# Mutating a minibinder against a Chloroflexota nucleotidyltransferase domain protein

The target is a nucleotidyltransferase domain-containing protein from Chloroflexota.

Target sequence: MGSNPWVEFDVSACRAYLQARQEQRHQAREQRRRAALRAVRAAACSILPRFPGIRRAYLFGSVLRPGAMRASSDVDVAIEGELSAESYFALWRELERAAAGWLIDLVELDRNPRLAARVRETGELIYERSDSDAESRHCG

The site combines a helix bearing aromatic and charged side chains with neighbouring strands and loops that carry acidic groups. A 78-residue minibinder faces it mainly through its fourth and fifth helices.

Starting binder: PSPMELVRDRAFLEKVLSLVEEGDEEGVKQLLVKNGVAKEEEIKRVFKKLKKIVKRAKTLEEMLEYIMYILIETVKNN

Backbone model:
Amino acid sequence: MGSNPWVEFDVSACRAYLQARQEQRHQAREQRRRAALRAVRAAACSILPRFPGIRRAYLFGSVLRPGAMRASSDVDVAIEGELSAESYFALWRELERAAAGWLIDLVELDRNPRLAARVRETGELIYERSDSDAESRHCG
Amino acid sequence: PSPMELVRDRAFLEKVLSLVEEGDEEGVKQLLVKNGVAKEEEIKRVFKKLKKIVKRAKTLEEMLEYIMYILIETVKNN
Repeated sequence: MGSNPWVEFDVSACRAYLQARQEQRHQAREQRRRAALRAVRAAACSILPRFPGIRRAYLFGSVLRPGAMRASSDVDVAIEGELSAESYFALWRELERAAAGWLIDLVELDRNPRLAARVRETGELIYERSDSDAESRHCG
Repeated sequence: PSPMELVRDRAFLEKVLSLVEEGDEEGVKQLLVKNGVAKEEEIKRVFKKLKKIVKRAKTLEEMLEYIMYILIETVKNN
């Protein structure tokens, strides 16, 4: 009735396998998250200048948190500014067309003051309208 | 009535809202596909958008207006 090396060996092999699968899933989520960031930053930069009522735009939510984004996740985009309902849906449509197949969850911060405080604290500024041609060329 | 007329009808929009609030994706599918508003392959995407926009609206009138714009776009894409 000696040691049971098969039980110890099997447990170690299973643990190593599960750890490797967890790391692969983490890396896949990070690749998707980075692709989403690139796509939406580029889309916002090309589109938001054409909507003069918008002063600022941010990314927020799971796209900014390592490991939080799944294949089915939407990308959360917040805007500060005044838009008619028609312009809001036109912007939403254009962002989704340009964002390489990513779905956009478009939020109006002026309509959501509690959320606005959190987004200004934890979000990533991706667009800010400039009044000066000579001084501002930023999309971030 | 045509699909475009239906998506502007308040009673129709209220029925869609009720199903979205219940989380009833199958009910939304049956309603929109039966009435020619959406194709079956679009339902998952349309339902996801409807759920998100309803959560962000402040009033019933805004909820109905937002649903209307999503459904108008859905009809146009068919």

All structures and binding outcomes here are computed rather than measured. Each candidate is compared with the parent sequence, meaning the best design so far.

## K52S/Y69F

Swapped into the parent sequence, K52S/Y69F is predicted to impair binding. Binder K52, on helix 4, forms salt bridges with target D74 and D105, while Y69, on helix 5, rests against target A85, E86 and F89. Serine gives up charge and reach, and phenylalanine drops a hydroxyl. The variant cannot be placed reliably, so neither mutation can be singled out.

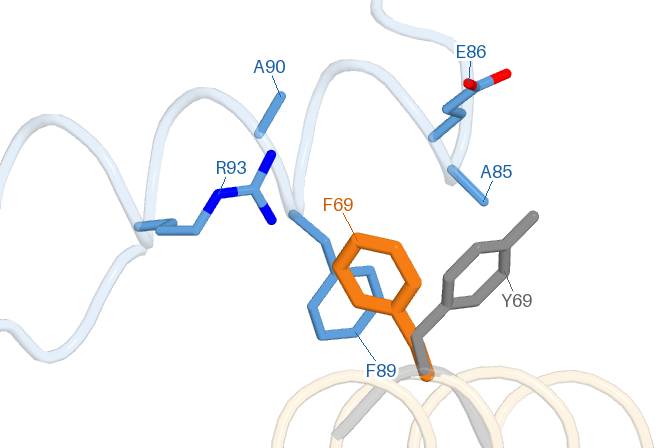
Y69F overlaid on the parent pose near target A85, E86 and F89, with the old side chain gray, the new one orange and target residues blue. Here and below, any dashes link polar atoms that lie close in one sampled model; the text goes by what most predictions agree on, which may be fewer bonds.

## I53W/R56I

If I53W/R56I is made, the binder is expected to bind worse. On helix 4, I53 lies against target Y88 and F89, and R56 pairs with target D105 while touching V107. No dependable arrangement emerges for the variant. Tryptophan may crowd the aromatic surface, and isoleucine cannot replace a salt bridge.

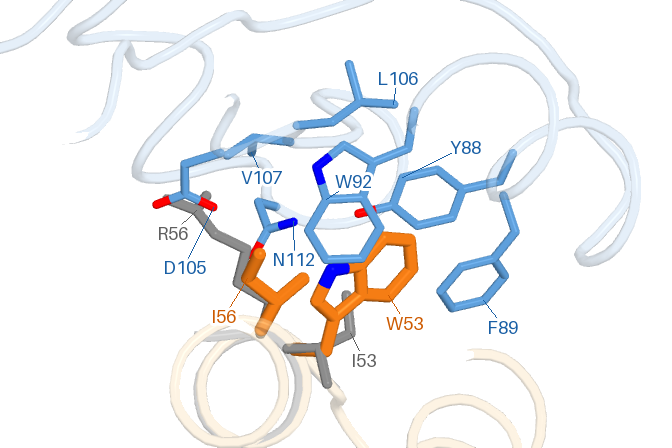
I53W/R56I overlaid on the parent pose near target Y88, F89, D105 and V107.

## Y69I/I70V

With Y69I/I70V, the binder likely ranks alongside the parent sequence in predicted binding, and the pair is not kept. The binder sits differently: its position 69 exchanges target A85, E86 and F89 for R93, and position 70 loses target F89 without finding a lasting partner. Similar rankings can therefore conceal different interfaces.

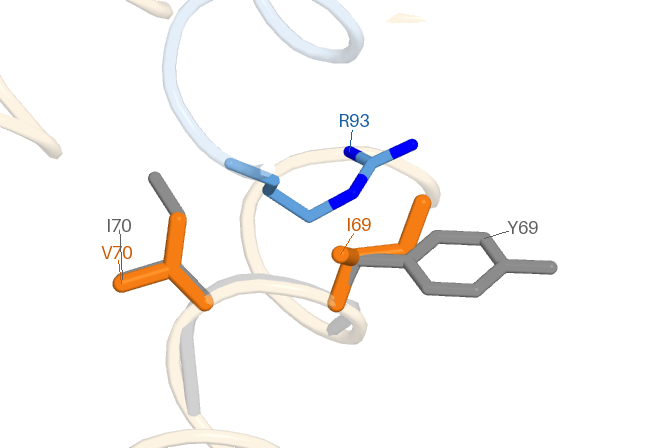
Y69I/I70V near target R93, with the old binder overlaid on the new pose.

## K52L/Y69A

The K52L/Y69A variant is predicted to associate with the target less readily than the parent sequence. Leucine cannot make the binder's salt bridges to target D74 and D105, and alanine removes the ring lying on the target helix. With the resulting placement uncertain, the effects of the two mutations cannot be separated.

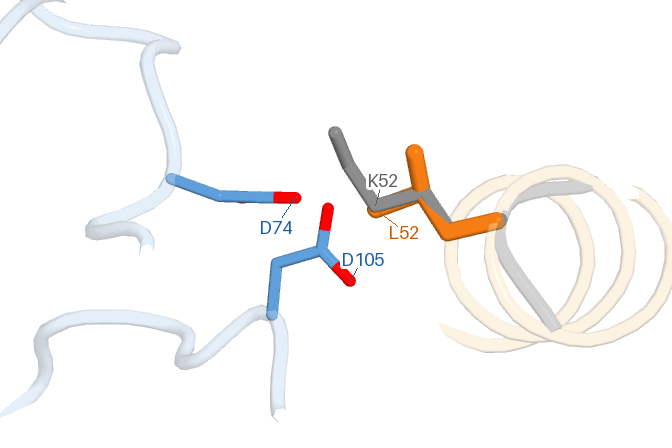
K52L overlaid on the parent pose beside target D74 and D105.

## K52M/R56W

In the model, K52M/R56W looks like a worse binder than the parent sequence. Both original binder residues offer a positive charge to target D105, and K52 also reaches target D74. The variant has no well-defined position, plausibly because two uncharged, largely hydrophobic side chains suit this acidic patch poorly.

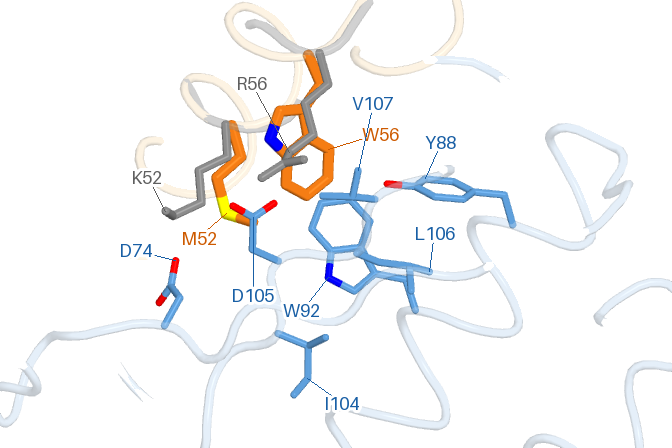
K52M/R56W overlaid on the parent pose near target D74, W92, D105 and V107.

## K52L/K58R

Introduced into the parent sequence, K52L/K58R leaves predicted binding about the same and is not carried forward. Binder L52 only grazes target D74 and D105. In the binder's loop, R58 still touches target R111, with their positive charges close together, and binder Y66 gains contact with target A85. The K52 salt bridges are thus dispensable in this combination, although the contacts do not clearly explain why.

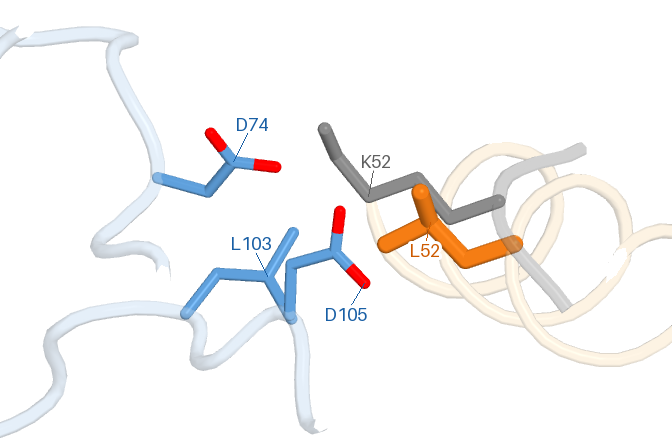
K52L beside target D74, L103 and D105.

## I53W/E62W

Making I53W/E62W is expected to weaken binding. Binder E62, on helix 5, loses the charge that pairs with target R111, while position 53 again brings a large ring toward target Y88 and F89. Excess bulk or the missing salt bridge could be responsible, but the modelled complex is too uncertain to say.

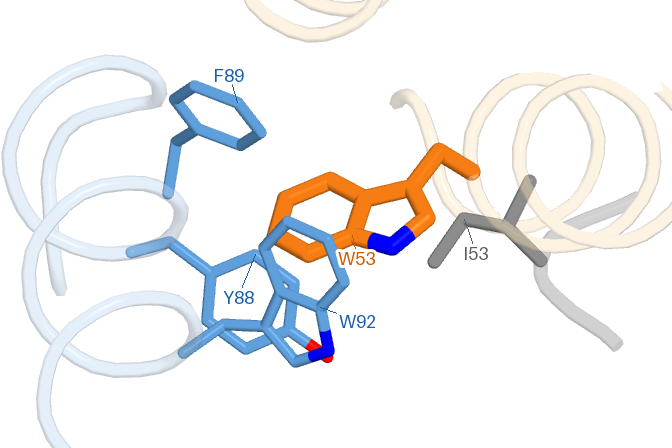
I53W beside target Y88, F89 and W92.

## I70F

With I70F, the binder likely ranks far above the parent sequence in predicted binding. On binder helix 5, isoleucine touches only target F89, whereas phenylalanine reaches W92 as well. A broader ring probably fits this aromatic surface better.

Nearby, binder Y66, E73 and N77 gain packing against target A85, F89 and R93, respectively. Binder K49 and E73 lose their salt bridges to target E96 and R93, and binder R56 leaves target V107. The added packing appears to outweigh these losses, and I70F joins the parent sequence.

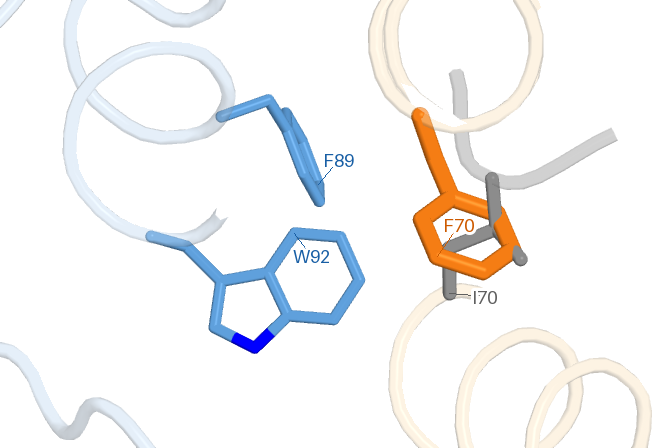
I70F beside target F89 and W92.

## Y66F/E73L

The Y66F/E73L variant is predicted to associate far less readily than the parent sequence. On helix 5, F66 retains contact with target A85 and F89 but lacks the hydroxyl for hydrogen bonding to target R111. Binder L73 keeps target F89 and R93, loses A90, and offers no negative charge near the arginine. Since most packing survives, one or both polar groups probably matter.

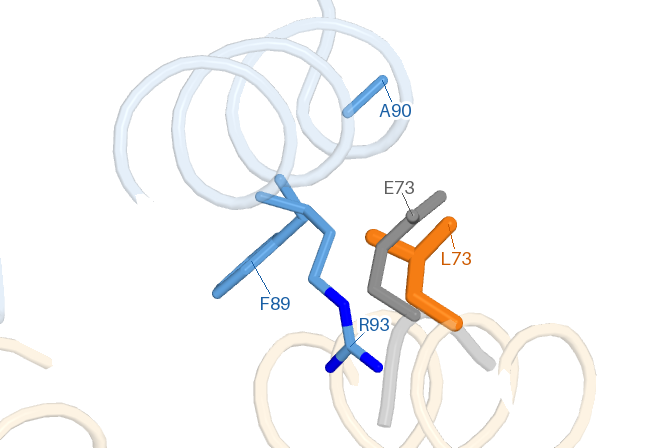
E73L beside target F89, A90 and R93.

## R45I/K48R

In the model, R45I/K48R looks like a better binder than the parent sequence, and both helix 4 mutations are carried forward. Binder R45 pairs with target E96 but also lies near the positive target R93. Isoleucine removes both interactions while staying against target L103, and binder R48 preserves the salt bridge to target D74.

Binder K49 now regains target E96, and contact with target W92 passes from binder F70 to I53. Relief of charge repulsion is a plausible contributor, though neither mutation is tested alone.

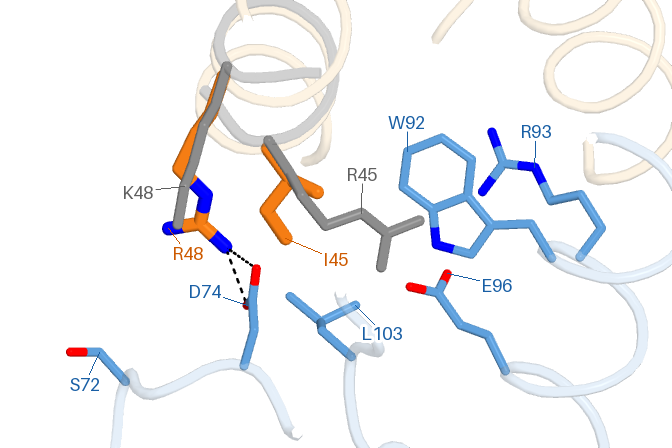
R45I/K48R near target D74, R93, E96 and L103.

## I53V/Y69D

Swapped into the parent sequence, I53V/Y69D sharply impairs predicted binding. The shorter binder V53 keeps target F89 but loses W92. Binder D69 scarcely reaches target A85 and E86, and binder E73 loses its packing against target F89 and A90. Thinner packing and a new negative charge near target E86 could both contribute.

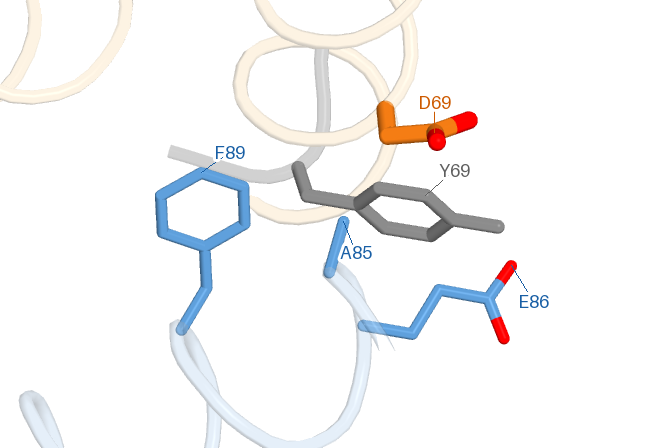
Y69D beside target A85, E86 and F89.

## R56L/E62L

If R56L/E62L is made, the binder is expected to bind far worse. In the current parent sequence, R56 pairs with target E108, touches Y88 and R111, and makes a backbone hydrogen bond to R111 despite their like charges. Binder E62 only brushes target R111. This suggests that arginine is the greater loss, but the variant yields no reliable structure to support that inference.

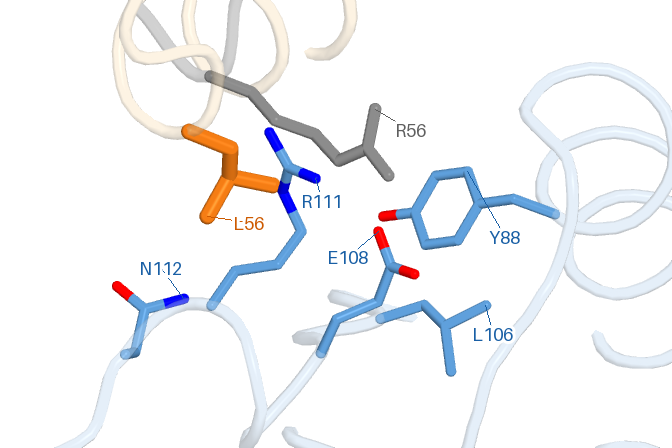
R56L near target Y88, E108 and R111.

## R48V/Y69L

With R48V/Y69L, the binder likely ranks far below the parent sequence in predicted binding. Binder V48 loses the salt bridge to target D74 and makes no consistent contact. Binder L69 retains tyrosine's partners, yet binder E73 slips off target F89 and A90. The cost may come from the missing charge, a less favorable seating of helix 5, or both.

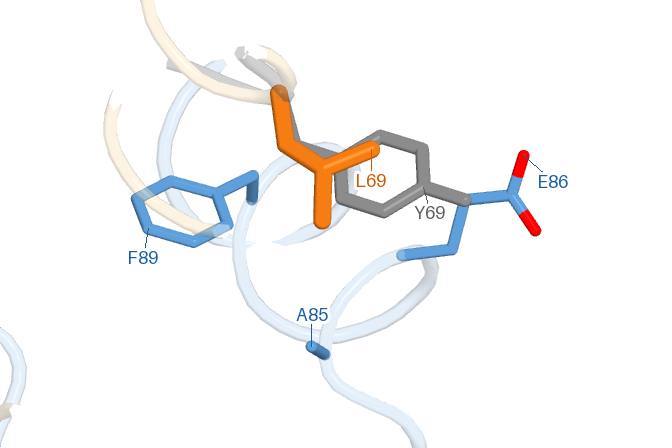
Y69L beside target A85, E86 and F89.

## F70L

The F70L variant is predicted to associate less readily than the parent sequence. Binder L70 still touches target F89, while binder R56 loses its backbone hydrogen bond to target R111. Phenylalanine has now outranked both isoleucine and leucine here, suggesting that the ring's size or flat shape matters beyond hydrophobicity alone.

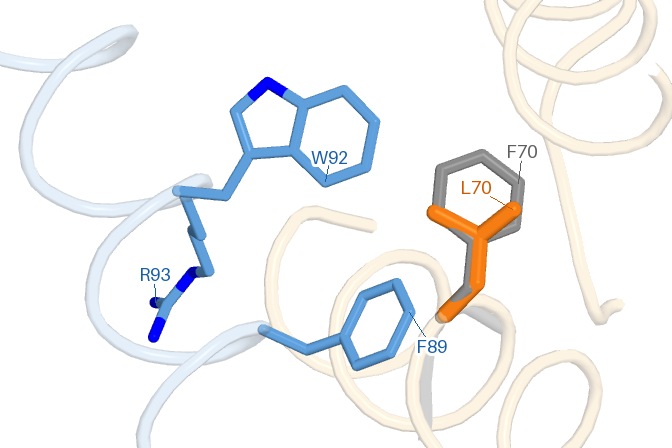
F70L beside target F89, W92 and R93.

## I45N

In the model, I45N looks like a worse binder than the parent sequence and is not kept. Binder N45 still meets target L103, and binder K49 gains a hydrogen bond to the backbone of target I104. A polar amide may be a poorer neighbour for leucine in this setting, but the contacts alone do not explain the decline.

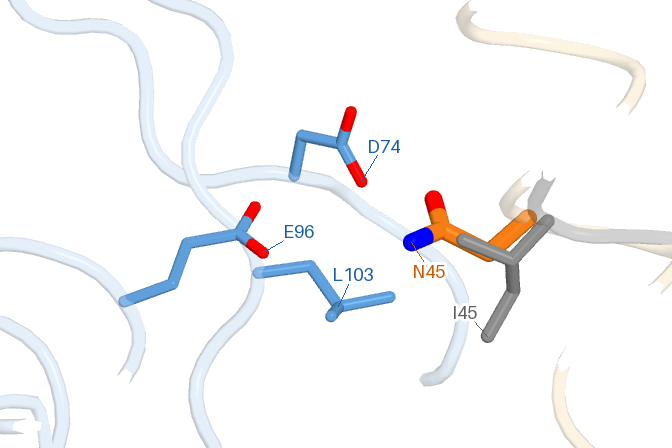
I45N near target D74, E96 and L103.

## K52L/E65K

Introduced into the parent sequence, K52L/E65K greatly impairs predicted binding. It removes the binder lysine that pairs with target D74 and D105 and reverses the charge at binder position 65, which touches target A85 from helix 5. No trustworthy placement results. Because K52L is tolerated alongside K58R in an earlier parent, the drop cannot simply be assigned to the lost lysine.

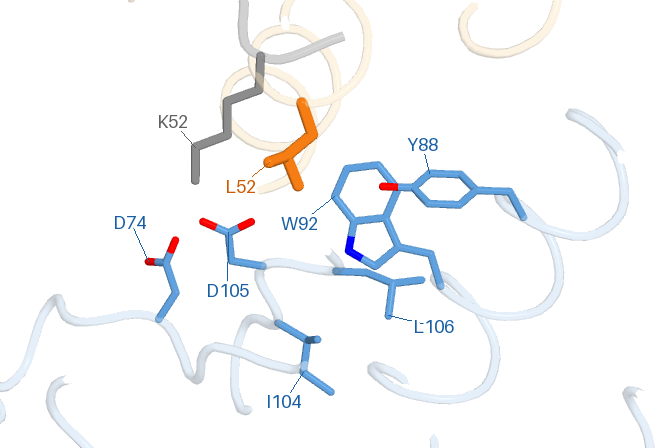
K52L near target D74, W92 and D105.

## I45N/Y69A

If I45N/Y69A is made, the binder is expected to bind far better, and this candidate becomes the parent sequence. Despite its small size, binder A69 still touches target A85, E86 and F89. Binder N45 leaves target L103 and only skims E96. Binder R48 takes up target L103, adding a salt bridge to E96 and a hydrogen bond to the I104 backbone. Binder I53 loses target W92, and binder R56 its backbone hydrogen bond to target R111.

Since I45N alone is unfavorable in the same parent, the gain depends on Y69A, at least with N45 present. Alanine may let helix 5 settle closer to the target. Its earlier unfavorable result comes with K52L and a different parent, so the benefit appears to depend on context.

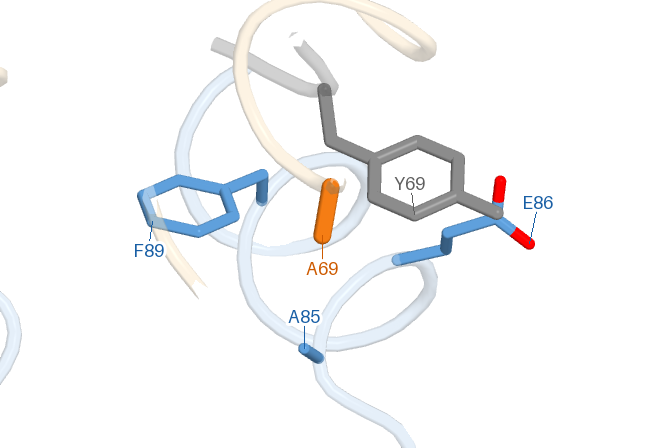
Y69A beside target A85, E86 and F89.

## N45H/K52N

With N45H/K52N, the binder likely ranks far below the parent sequence in predicted binding. Binder N45 has little contact to lose, whereas K52 pairs with target D74 and D105 and lies against W92. Short, neutral asparagine is unlikely to fill that role. Histidine may also interfere, and the variant's position is too uncertain to distinguish these explanations.

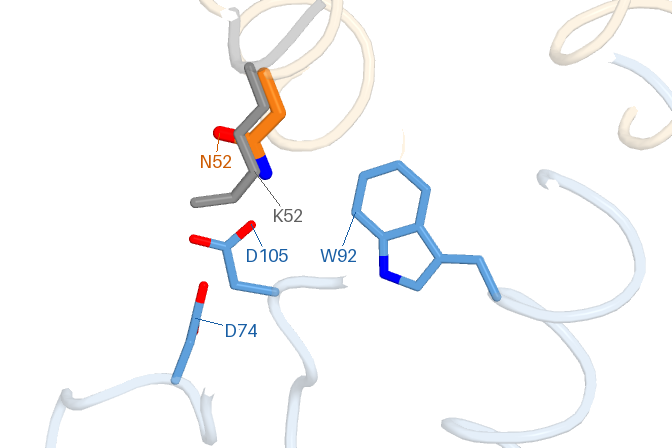
K52N beside target D74, W92 and D105.

## The final design

The best design overall is the I45N/Y69A candidate. It carries R45N/K48R/Y69A/I70F relative to the starting binder and is predicted to bind far better, with a confidently modelled interface.

Final sequence: PSPMELVRDRAFLEKVLSLVEEGDEEGVKQLLVKNGVAKEEEIKNVFRKLKKIVKRAKTLEEMLEYIMAFLIETVKNN

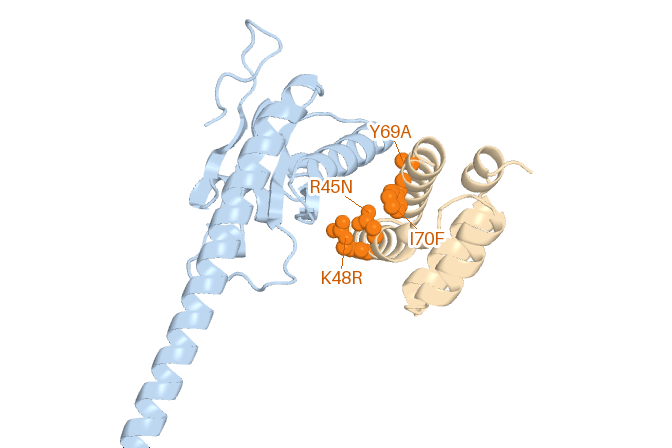
The whole final complex, with the target pale blue, the binder pale orange and the R45N/K48R/Y69A/I70F side chains as orange spheres.

## What this target wants from a binder

On binder helix 5, the predictions favor a close fit around target F89: phenylalanine at 70 and, in the final context, a small alanine at 69. These choices have the most direct support. Around them, binder Y66 combines ring packing with hydrogen bonds to target E108 and R111, while the acidic binder residues E62 and E73 pair with target R111 and R93.

On helix 4, the predictions favor long, positive side chains at 48, 49, 52 and 56, facing target D74, E96 and D105, with a medium-sized isoleucine at 53 against target F89. Binder position 45 need not carry a charge or make much contact.

The changes to avoid are replacing the binder's F70 with an aliphatic residue, stripping positive charge from 48, 52 or 56, placing tryptophan at 53 or aspartate at 69, and removing the polar groups at 66 and 73 together. Apart from position 70, these warnings rest on paired mutations and are correspondingly less certain.